# Reading a Strand-Rich Surface on the ATP Synthase Epsilon Chain

Some protein surfaces offer a binder a deep pocket. This one offers the faces and edges of strands, where greasy side chains such as isoleucine, leucine, valine and methionine sit next to lysines, glutamates and an aspartate. A binder has to cover the hydrophobic parts without stranding the charges, and it has to do so with loops that tolerate only some changes.

The target is the ATP synthase epsilon chain from Acidobacteriota, possibly one domain of it. The epsilon chain belongs to the rotating central stalk of the enzyme.

Target sequence: MNALKLEILTPEKAVLNEEVMQVELQGEYGRLGILPEHTSLIAKLDFGILEYTKADKEIKKILCGKGVLEINNNHMMVLVDSAEDPENIDVNRAEEAKKRAEERLKSKDSKIDTYRAELALKRAIQRIQFSKRK

The binder is a nanobody, a single antibody domain that reaches its target mostly through three loops, CDR1, CDR2 and CDR3.

Starting nanobody: EVQLVESGGGLVQAGGSLRLSCAASGFTVSTNILTWYRQAPGKEREWVAAITRSGYIMYADSVKGRFTISRDNSKNTVYLQMNSLKPEDTAVYYCNVWRLRSGGPAEQYWGQGTQVTVSS

Predicted structure:
Amino acid sequence: MNALKLEILTPEKAVLNEEVMQVELQGEYGRLGILPEHTSLIAKLDFGILEYTKADKEIKKILCGKGVLEINNNHMMVLVDSAEDPENIDVNRAEEAKKRAEERLKSKDSKIDTYRAELALKRAIQRIQFSKRK
Amino acid sequence: EVQLVESGGGLVQAGGSLRLSCAASGFTVSTNILTWYRQAPGKEREWVAAITRSGYIMYADSVKGRFTISRDNSKNTVYLQMNSLKPEDTAVYYCNVWRLRSGGPAEQYWGQGTQVTVSS
């Protein structure tokens, strides 16, 4: 039966490389559903849950950060800045990361990388919000 | 080492054109995914245009029809041709790559950025 090659990569590691039946994930403008033999696509990914369905119909979930999706020749490549088991979110660490990012953004030091600080803040807030909705 | 060097920014009047260049070293542009982003003061960095390894191209809706991404593999350079510029296009433009390697992580790199200012 048709399967889709799903590869998930972060800057820290190769997270997944499996054949799957279906993927649903968070695009910039809403949820994206990908089935085997999807046409070529590149899309911006937002922070959210990636769900994939294995051949035995088991559904797996990964909390993914922002990144890029590329589909070509039945190969779906998910390039994201983070990927973690949604059951392992540490709320206290997320609250501390939020505080650190807020302090960096309040700084008037021109050497602060505001892009990284803003990204860290958004990730922390989303992790806190996701843990509250479970 | 991996480097991305943007150039071609400047001051231009509305309706004008600029061509940005992103010269890459330490990797091959045709075997990686390259993206132009931009960031206006006080705003989030936003995706502008991307070109995949196979040459598939996608644009943000706000620039579609006005901007053109291309690459020259012999010069290992990606370009952004910006036509019909508007004041809202004013931003620092960044080149970004997801460097792909077999069996390992995908590394992300950013250039230093080039300023584009569009006066009304």

Residues are numbered sequentially along each chain, not by an antibody scheme. Every structure and every outcome described here is a computer prediction, and nothing has been measured at the bench. Each mutant is compared with the incumbent, the best design so far, which at first is the starting nanobody.

## CDR3 and CDR2 over the hydrophobic strands

The first mutant is P105A, in CDR3. In the incumbent, the binder's Pro105 rests against the target's Pro11, Glu12 and Lys13, a loop at the edge of the site. Predicted binding is reduced, and the incumbent stays. The model does not settle on a reliable placement for Ala105, so its contacts are unknown. A likely reason is that alanine is smaller and offers less surface to this loop.

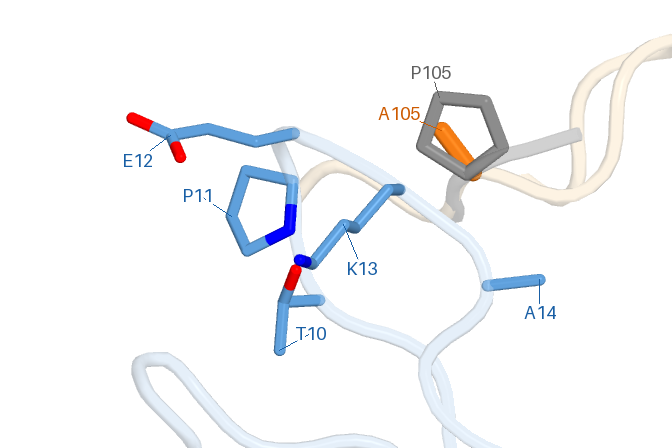
Close-up of P105A beside target residues Thr10, Pro11, Glu12, Lys13 and Ala14, with the old side chain in gray, the new one in orange and the target in blue. Each close-up shows one of several predicted models, with close polar atoms joined by dashes; the description keeps to bonds found in a majority of the models.

Next comes Y56F/W98R. The binder's Tyr56, in CDR2, lies along the target's Ser40, Leu41 and Ile42, while Trp98, in CDR3, covers Pro11, Leu79 and Val80. With both changed, predicted binding is reduced and the incumbent is kept. Neither new side chain is placed with confidence. Arginine's charge probably suits the greasy patch under Trp98 poorly, but the pair was tested together, so the share of each mutation is unknown.

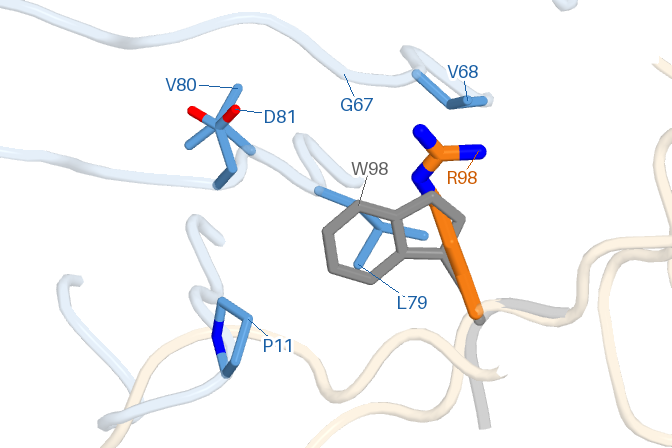
Close-up of W98R, laid onto the earlier design's pose, near target residues Pro11, Gly67, Val68, Leu79, Val80 and Asp81.

R53M/Y56L/W98M changes three positions. The binder's Arg53, in CDR2, forms a salt bridge with the target's Glu70; Tyr56 and Trp98 make the contacts just described. This mutant also has reduced predicted binding, and the incumbent remains. No dependable pose emerges for any of the three replacements. One plausible cost is charge: methionine cannot pair with Glu70 as arginine does. The other two mutations may matter as much.

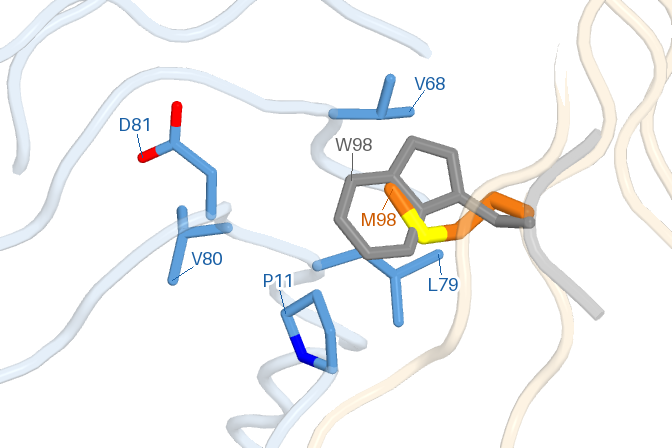
Close-up of W98M, laid onto the earlier design's pose, near target residues Pro11, Val68, Leu79, Val80 and Asp81.

## CDR1 and CDR2 around Glu70

I33M moves to CDR1, where the binder's Ile33 sits against the target's Glu70. Predicted binding is reduced, so the incumbent holds its place. Where Met33 would lie is uncertain. Methionine is as nonpolar as isoleucine but longer and more flexible, and that difference in shape may be what fits badly.

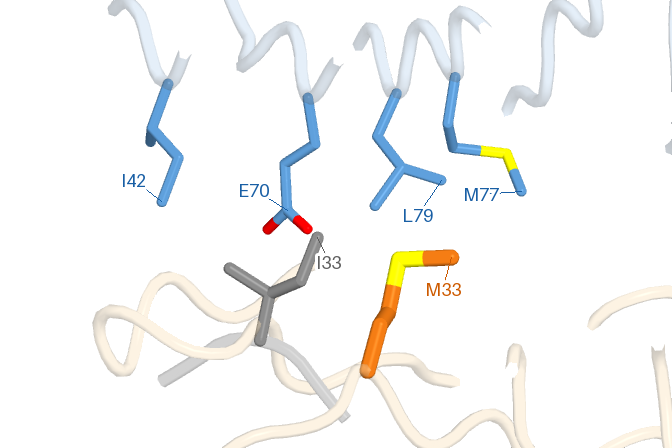
Close-up of I33M near target residues Ile42, Glu70, Met77 and Leu79.

T52S is a small change in CDR2, removing a single methyl group. The binder's Thr52 touches the target's Ile42 and Glu70. Here predicted binding is greatly improved, and T52S becomes the new incumbent. Ser52 keeps both of those contacts. Elsewhere, the backbone of Arg53 gains a hydrogen bond to Glu70 and the binder's Met58 reaches the target's Ala43, while Tyr56 gives up Leu41 and Ile42. These shifts may contribute, but the contacts do not fully explain so large a gain.

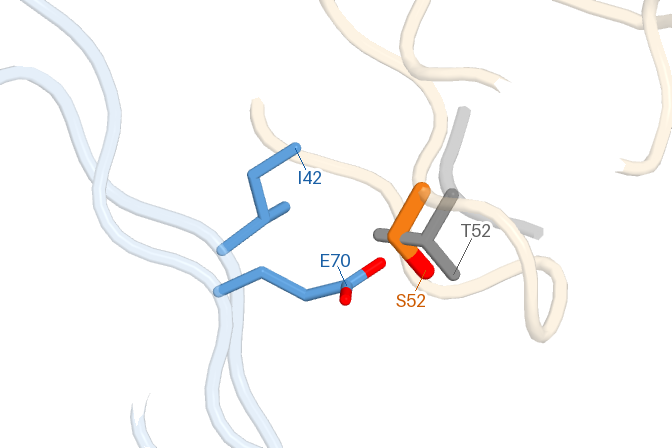
Close-up of T52S beside target residues Ile42 and Glu70.

I51Y/S52M puts two bulkier side chains side by side in CDR2. In the incumbent, the binder's Ile51 only grazes the target's Ile42, and Ser52 touches Ile42 and Glu70. The result is a large drop in predicted binding, and the incumbent stands. Neither Tyr51 nor Met52 receives a trustworthy position. The added bulk may crowd this close contact, though the test cannot say which mutation does the harm.

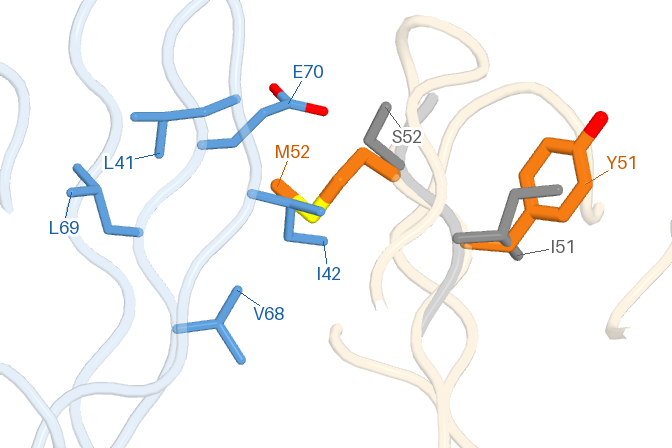
Close-up of I51Y/S52M, laid onto the earlier design's pose, near target residues Leu41, Ile42, Val68, Leu69 and Glu70.

I33L/L100N pairs CDR1 with CDR3. The binder's Ile33 now lies against the target's Val68 as well as Glu70, and Leu100 covers Met77 and Leu79. Predicted binding is much reduced, leaving the incumbent in place. The model is unsure of both new side chains. Asparagine is polar, which probably suits the Met77 and Leu79 surface less well than leucine, but the effect of I33L is not separated from it.

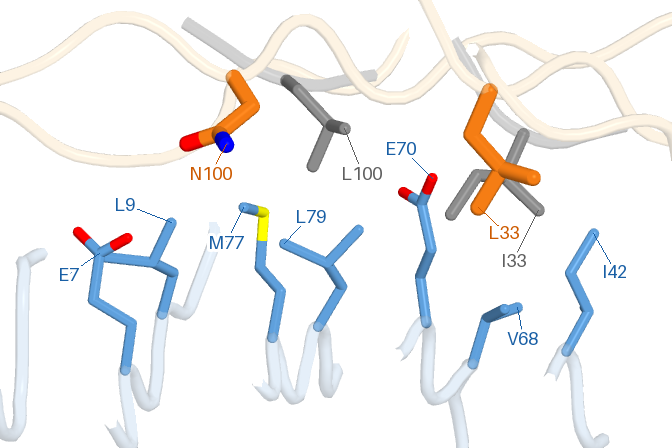
Close-up of I33L/L100N near target residues Glu7, Leu9, Ile42, Val68, Glu70, Met77 and Leu79.

S52A returns to position 52 alone, taking away the hydroxyl group of a serine that touches the target's Ile42 and Glu70. Predicted binding falls sharply, and the incumbent keeps Ser52. Ala52 has no reliable pose. Since the serine is not seen making a hydrogen bond to the target, the contacts offer no clear explanation.

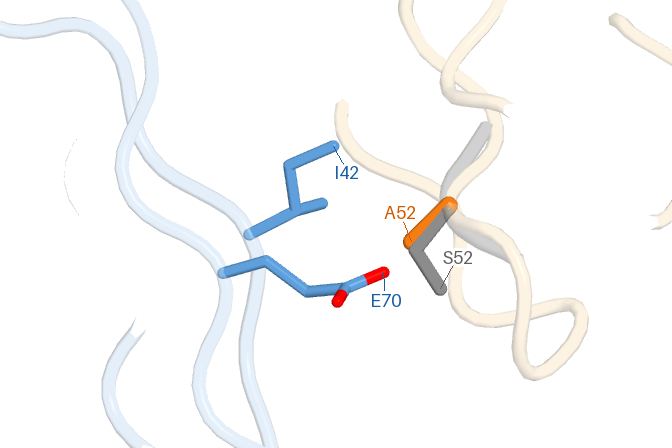
Close-up of S52A, laid onto the earlier design's pose, beside target residues Ile42 and Glu70.

I33T swaps a nonpolar side chain for a polar one of similar size, at the spot where the binder's Ile33 meets the target's Val68 and Glu70. This mutant, too, has much reduced predicted binding and is not carried forward. Its pose is clear: Thr33 forms a hydrogen bond to Glu70, but the backbone hydrogen bond from Arg53 to the same glutamate disappears. The new bond probably does not repay the loss of nonpolar surface beside Val68.

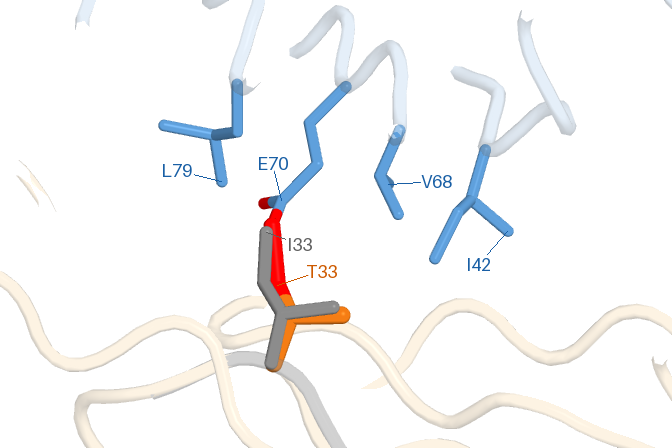
Close-up of I33T near target residues Ile42, Val68, Glu70 and Leu79.

## All three loops against the charged and greasy strands

T35E/G104E introduces two acidic side chains. The binder's Thr35, in CDR1, has no steady contact with the target, and Gly104, in CDR3, only skims Leu9 and Ala14. Predicted binding is improved, and the double mutant becomes the incumbent. Glu35 forms a salt bridge with the target's Lys44 and lies against Val68, whereas Glu104 does little more than brush Leu9. Around them, the binder's Tyr37 gains a hydrogen bond to Lys44, Tyr56 regains Leu41 and Met58 reaches Tyr29. The opposite charges of Glu35 and Lys44 are a likely source of the gain, but the two mutations were not tested apart.

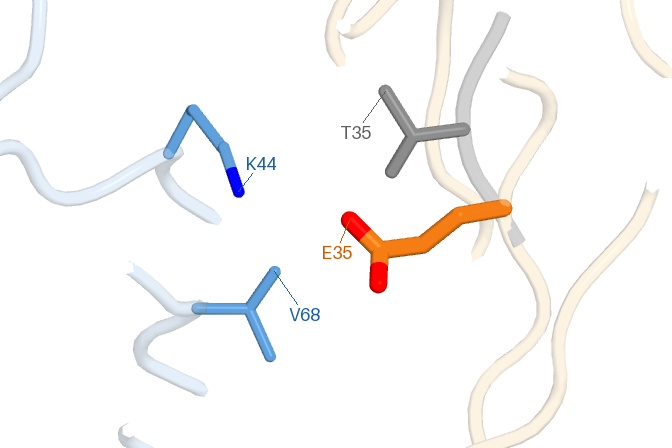
Close-up of T35E beside target residues Lys44 and Val68.

L34M changes the neighbouring CDR1 residue. The binder's Leu34 has no steady contact with the target. Even so, predicted binding is much reduced, and the incumbent is retained. Met34 is not placed confidently, and nothing in the target contacts accounts for the drop.

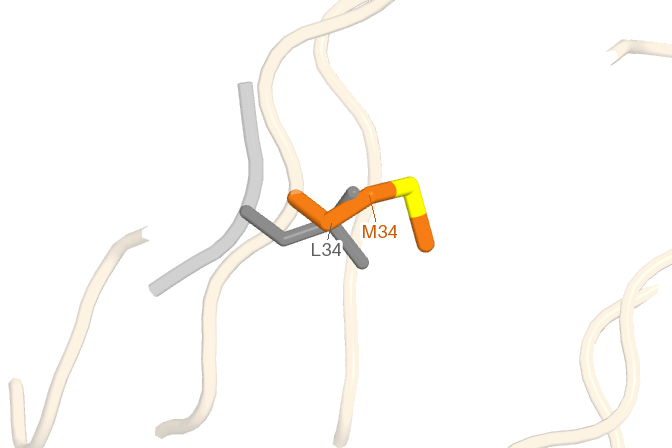
Close-up of L34M, where no target residue is close enough to be drawn.

A50V/S52L/S54G alters three CDR2 positions. The binder's Ala50 touches the target's Ile42, Ser52 touches Ile42 and Glu70, and Ser54 makes a hydrogen bond to Asn72. Predicted binding drops by a large margin, so the incumbent survives. All three replacements lack a confident pose. Glycine has no side chain with which to keep the bond to Asn72, and this may be part of the cost, alongside the extra bulk at positions 50 and 52.

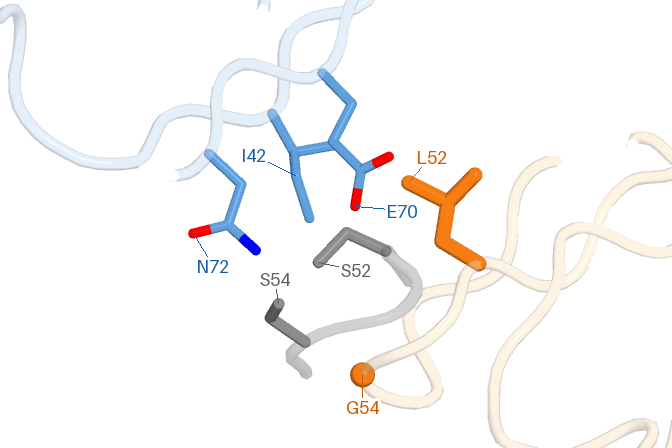
Close-up of S52L and S54G near target residues Ile42, Glu70 and Asn72.

W98R now appears by itself. In this incumbent the binder's Trp98 spans the target's Pro11, Val68, Leu79 and Val80. Predicted binding is much reduced, and the tryptophan stays. Arg98 finds no dependable position. With no second mutation to share the blame, the loss belongs to this swap, probably because a charged chain replaces a broad aromatic one over a nonpolar patch.

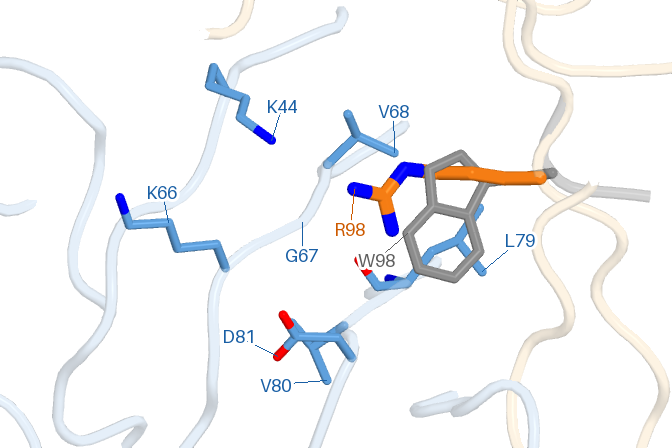
Close-up of W98R, laid onto the earlier design's pose, near target residues Lys44, Lys66, Gly67, Val68, Leu79, Val80 and Asp81.

E104I replaces the acidic CDR3 side chain that brushes the target's Leu9. Predicted binding is reduced, and Glu104 remains in the incumbent. Ile104 makes no steady contact with the target, and the binder's Glu35 loses its touch on Val68. That lost contact may play a part, but such a light interaction at position 104 does not readily explain the result.

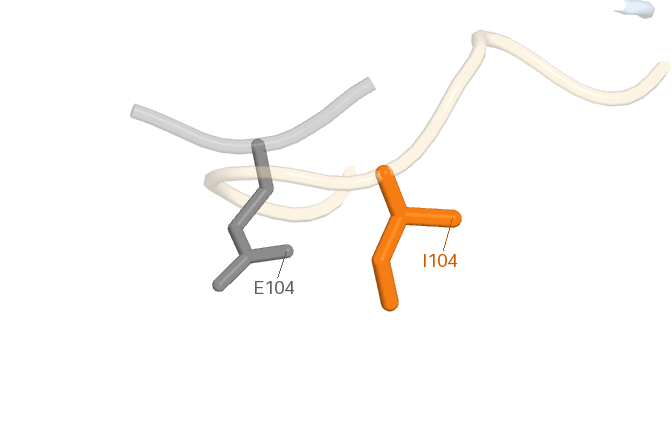
Close-up of E104I, where no target residue is close enough to be drawn.

I33V/S52A/Q108R touches all three loops. The binder's Ile33 lies on the target's Val68 and Glu70, Ser52 on Ile42 and Glu70, and Gln108, in CDR3, has no steady contact. Predicted binding is improved, and the triple mutant becomes the incumbent. Val33 now meets Leu79, Ala52 keeps both of serine's contacts, and Arg108 forms a salt bridge with the target's Asp81. The hydrogen bond from Ser54 to Asn72 is lost. The new charge pair is a reasonable candidate for the gain, but it cannot be credited alone. S52A was harmful by itself in an earlier incumbent, so its effect seems to depend on its surroundings.

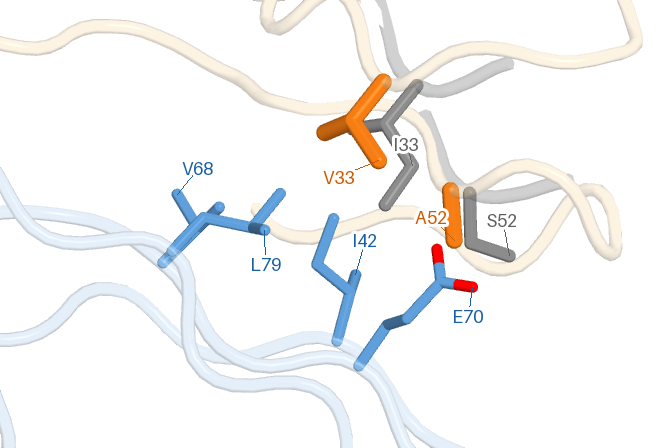
Close-up of I33V and S52A near target residues Ile42, Val68, Glu70 and Leu79.

R53S shortens a busy CDR2 residue. The binder's Arg53 forms a salt bridge with the target's Glu70, hydrogen-bonds to it through its backbone, and also lies against Met77. Predicted binding is much reduced, and the incumbent is unchanged. Ser53 has no confident pose. The likely reason is that serine has neither the positive charge to pair with Glu70 nor the length to cover as much surface.

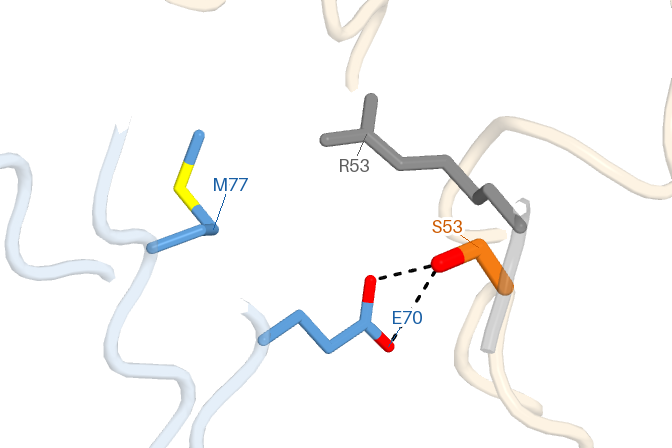
Close-up of R53S beside target residues Glu70 and Met77.

## The complete interface

The best design overall is therefore the I33V/S52A/Q108R mutant, which also carries T35E and G104E from before. Against the starting nanobody, its predicted binding is greatly improved, and the model is confident of its interface.

Final design: EVQLVESGGGLVQAGGSLRLSCAASGFTVSTNVLEWYRQAPGKEREWVAAIARSGYIMYADSVKGRFTISRDNSKNTVYLQMNSLKPEDTAVYYCNVWRLRSGEPAERYWGQGTQVTVSS

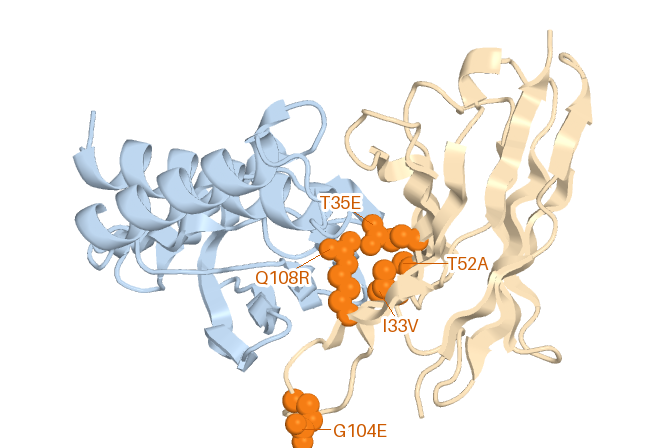
The whole final complex, with the target in pale blue, the binder in pale orange and the side chains that differ from the start shown as orange spheres.

## What this target wants from a binder

The predictions favor a broad aromatic side chain at binder position 98, over the target's Pro11, Val68, Leu79 and Val80. Arginine there is costly on its own, and methionine fared poorly in a combined mutant. Nearby, leucine at position 100 suits Met77 and Leu79, though its replacement by asparagine was tested only alongside another change. Proline at position 105 is favored over alanine beside the Glu12 and Lys13 loop.

Glu70 calls for a positive charge, which Arg53 supplies. Serine at that position is clearly unfavorable, and methionine appeared only in a losing trio. Position 33 favors a compact, branched, nonpolar side chain. Isoleucine works and valine is accepted in the final combination, while methionine and threonine each lower predicted binding alone.

Position 52 favors a small residue, but size is not the whole story. Serine greatly improves on threonine, and alanine fails alone yet belongs to the best combination. Methionine and leucine appeared only in mutants that lost, always with other changes.

Charge pairs at the edges look promising: Glu35 with the target's Lys44, and Arg108 with Asp81. Both arrived with other mutations, so their separate value is unproven. Glutamate at position 104 is favored over isoleucine, but was never compared with the original glycine by itself.

What to avoid, then, is charge over the greasy patch, loss of the positive partner for Glu70, and added bulk where CDR2 sits close to Ile42. Leu34 adds a caution: a residue with no steady target contact can still matter to the prediction.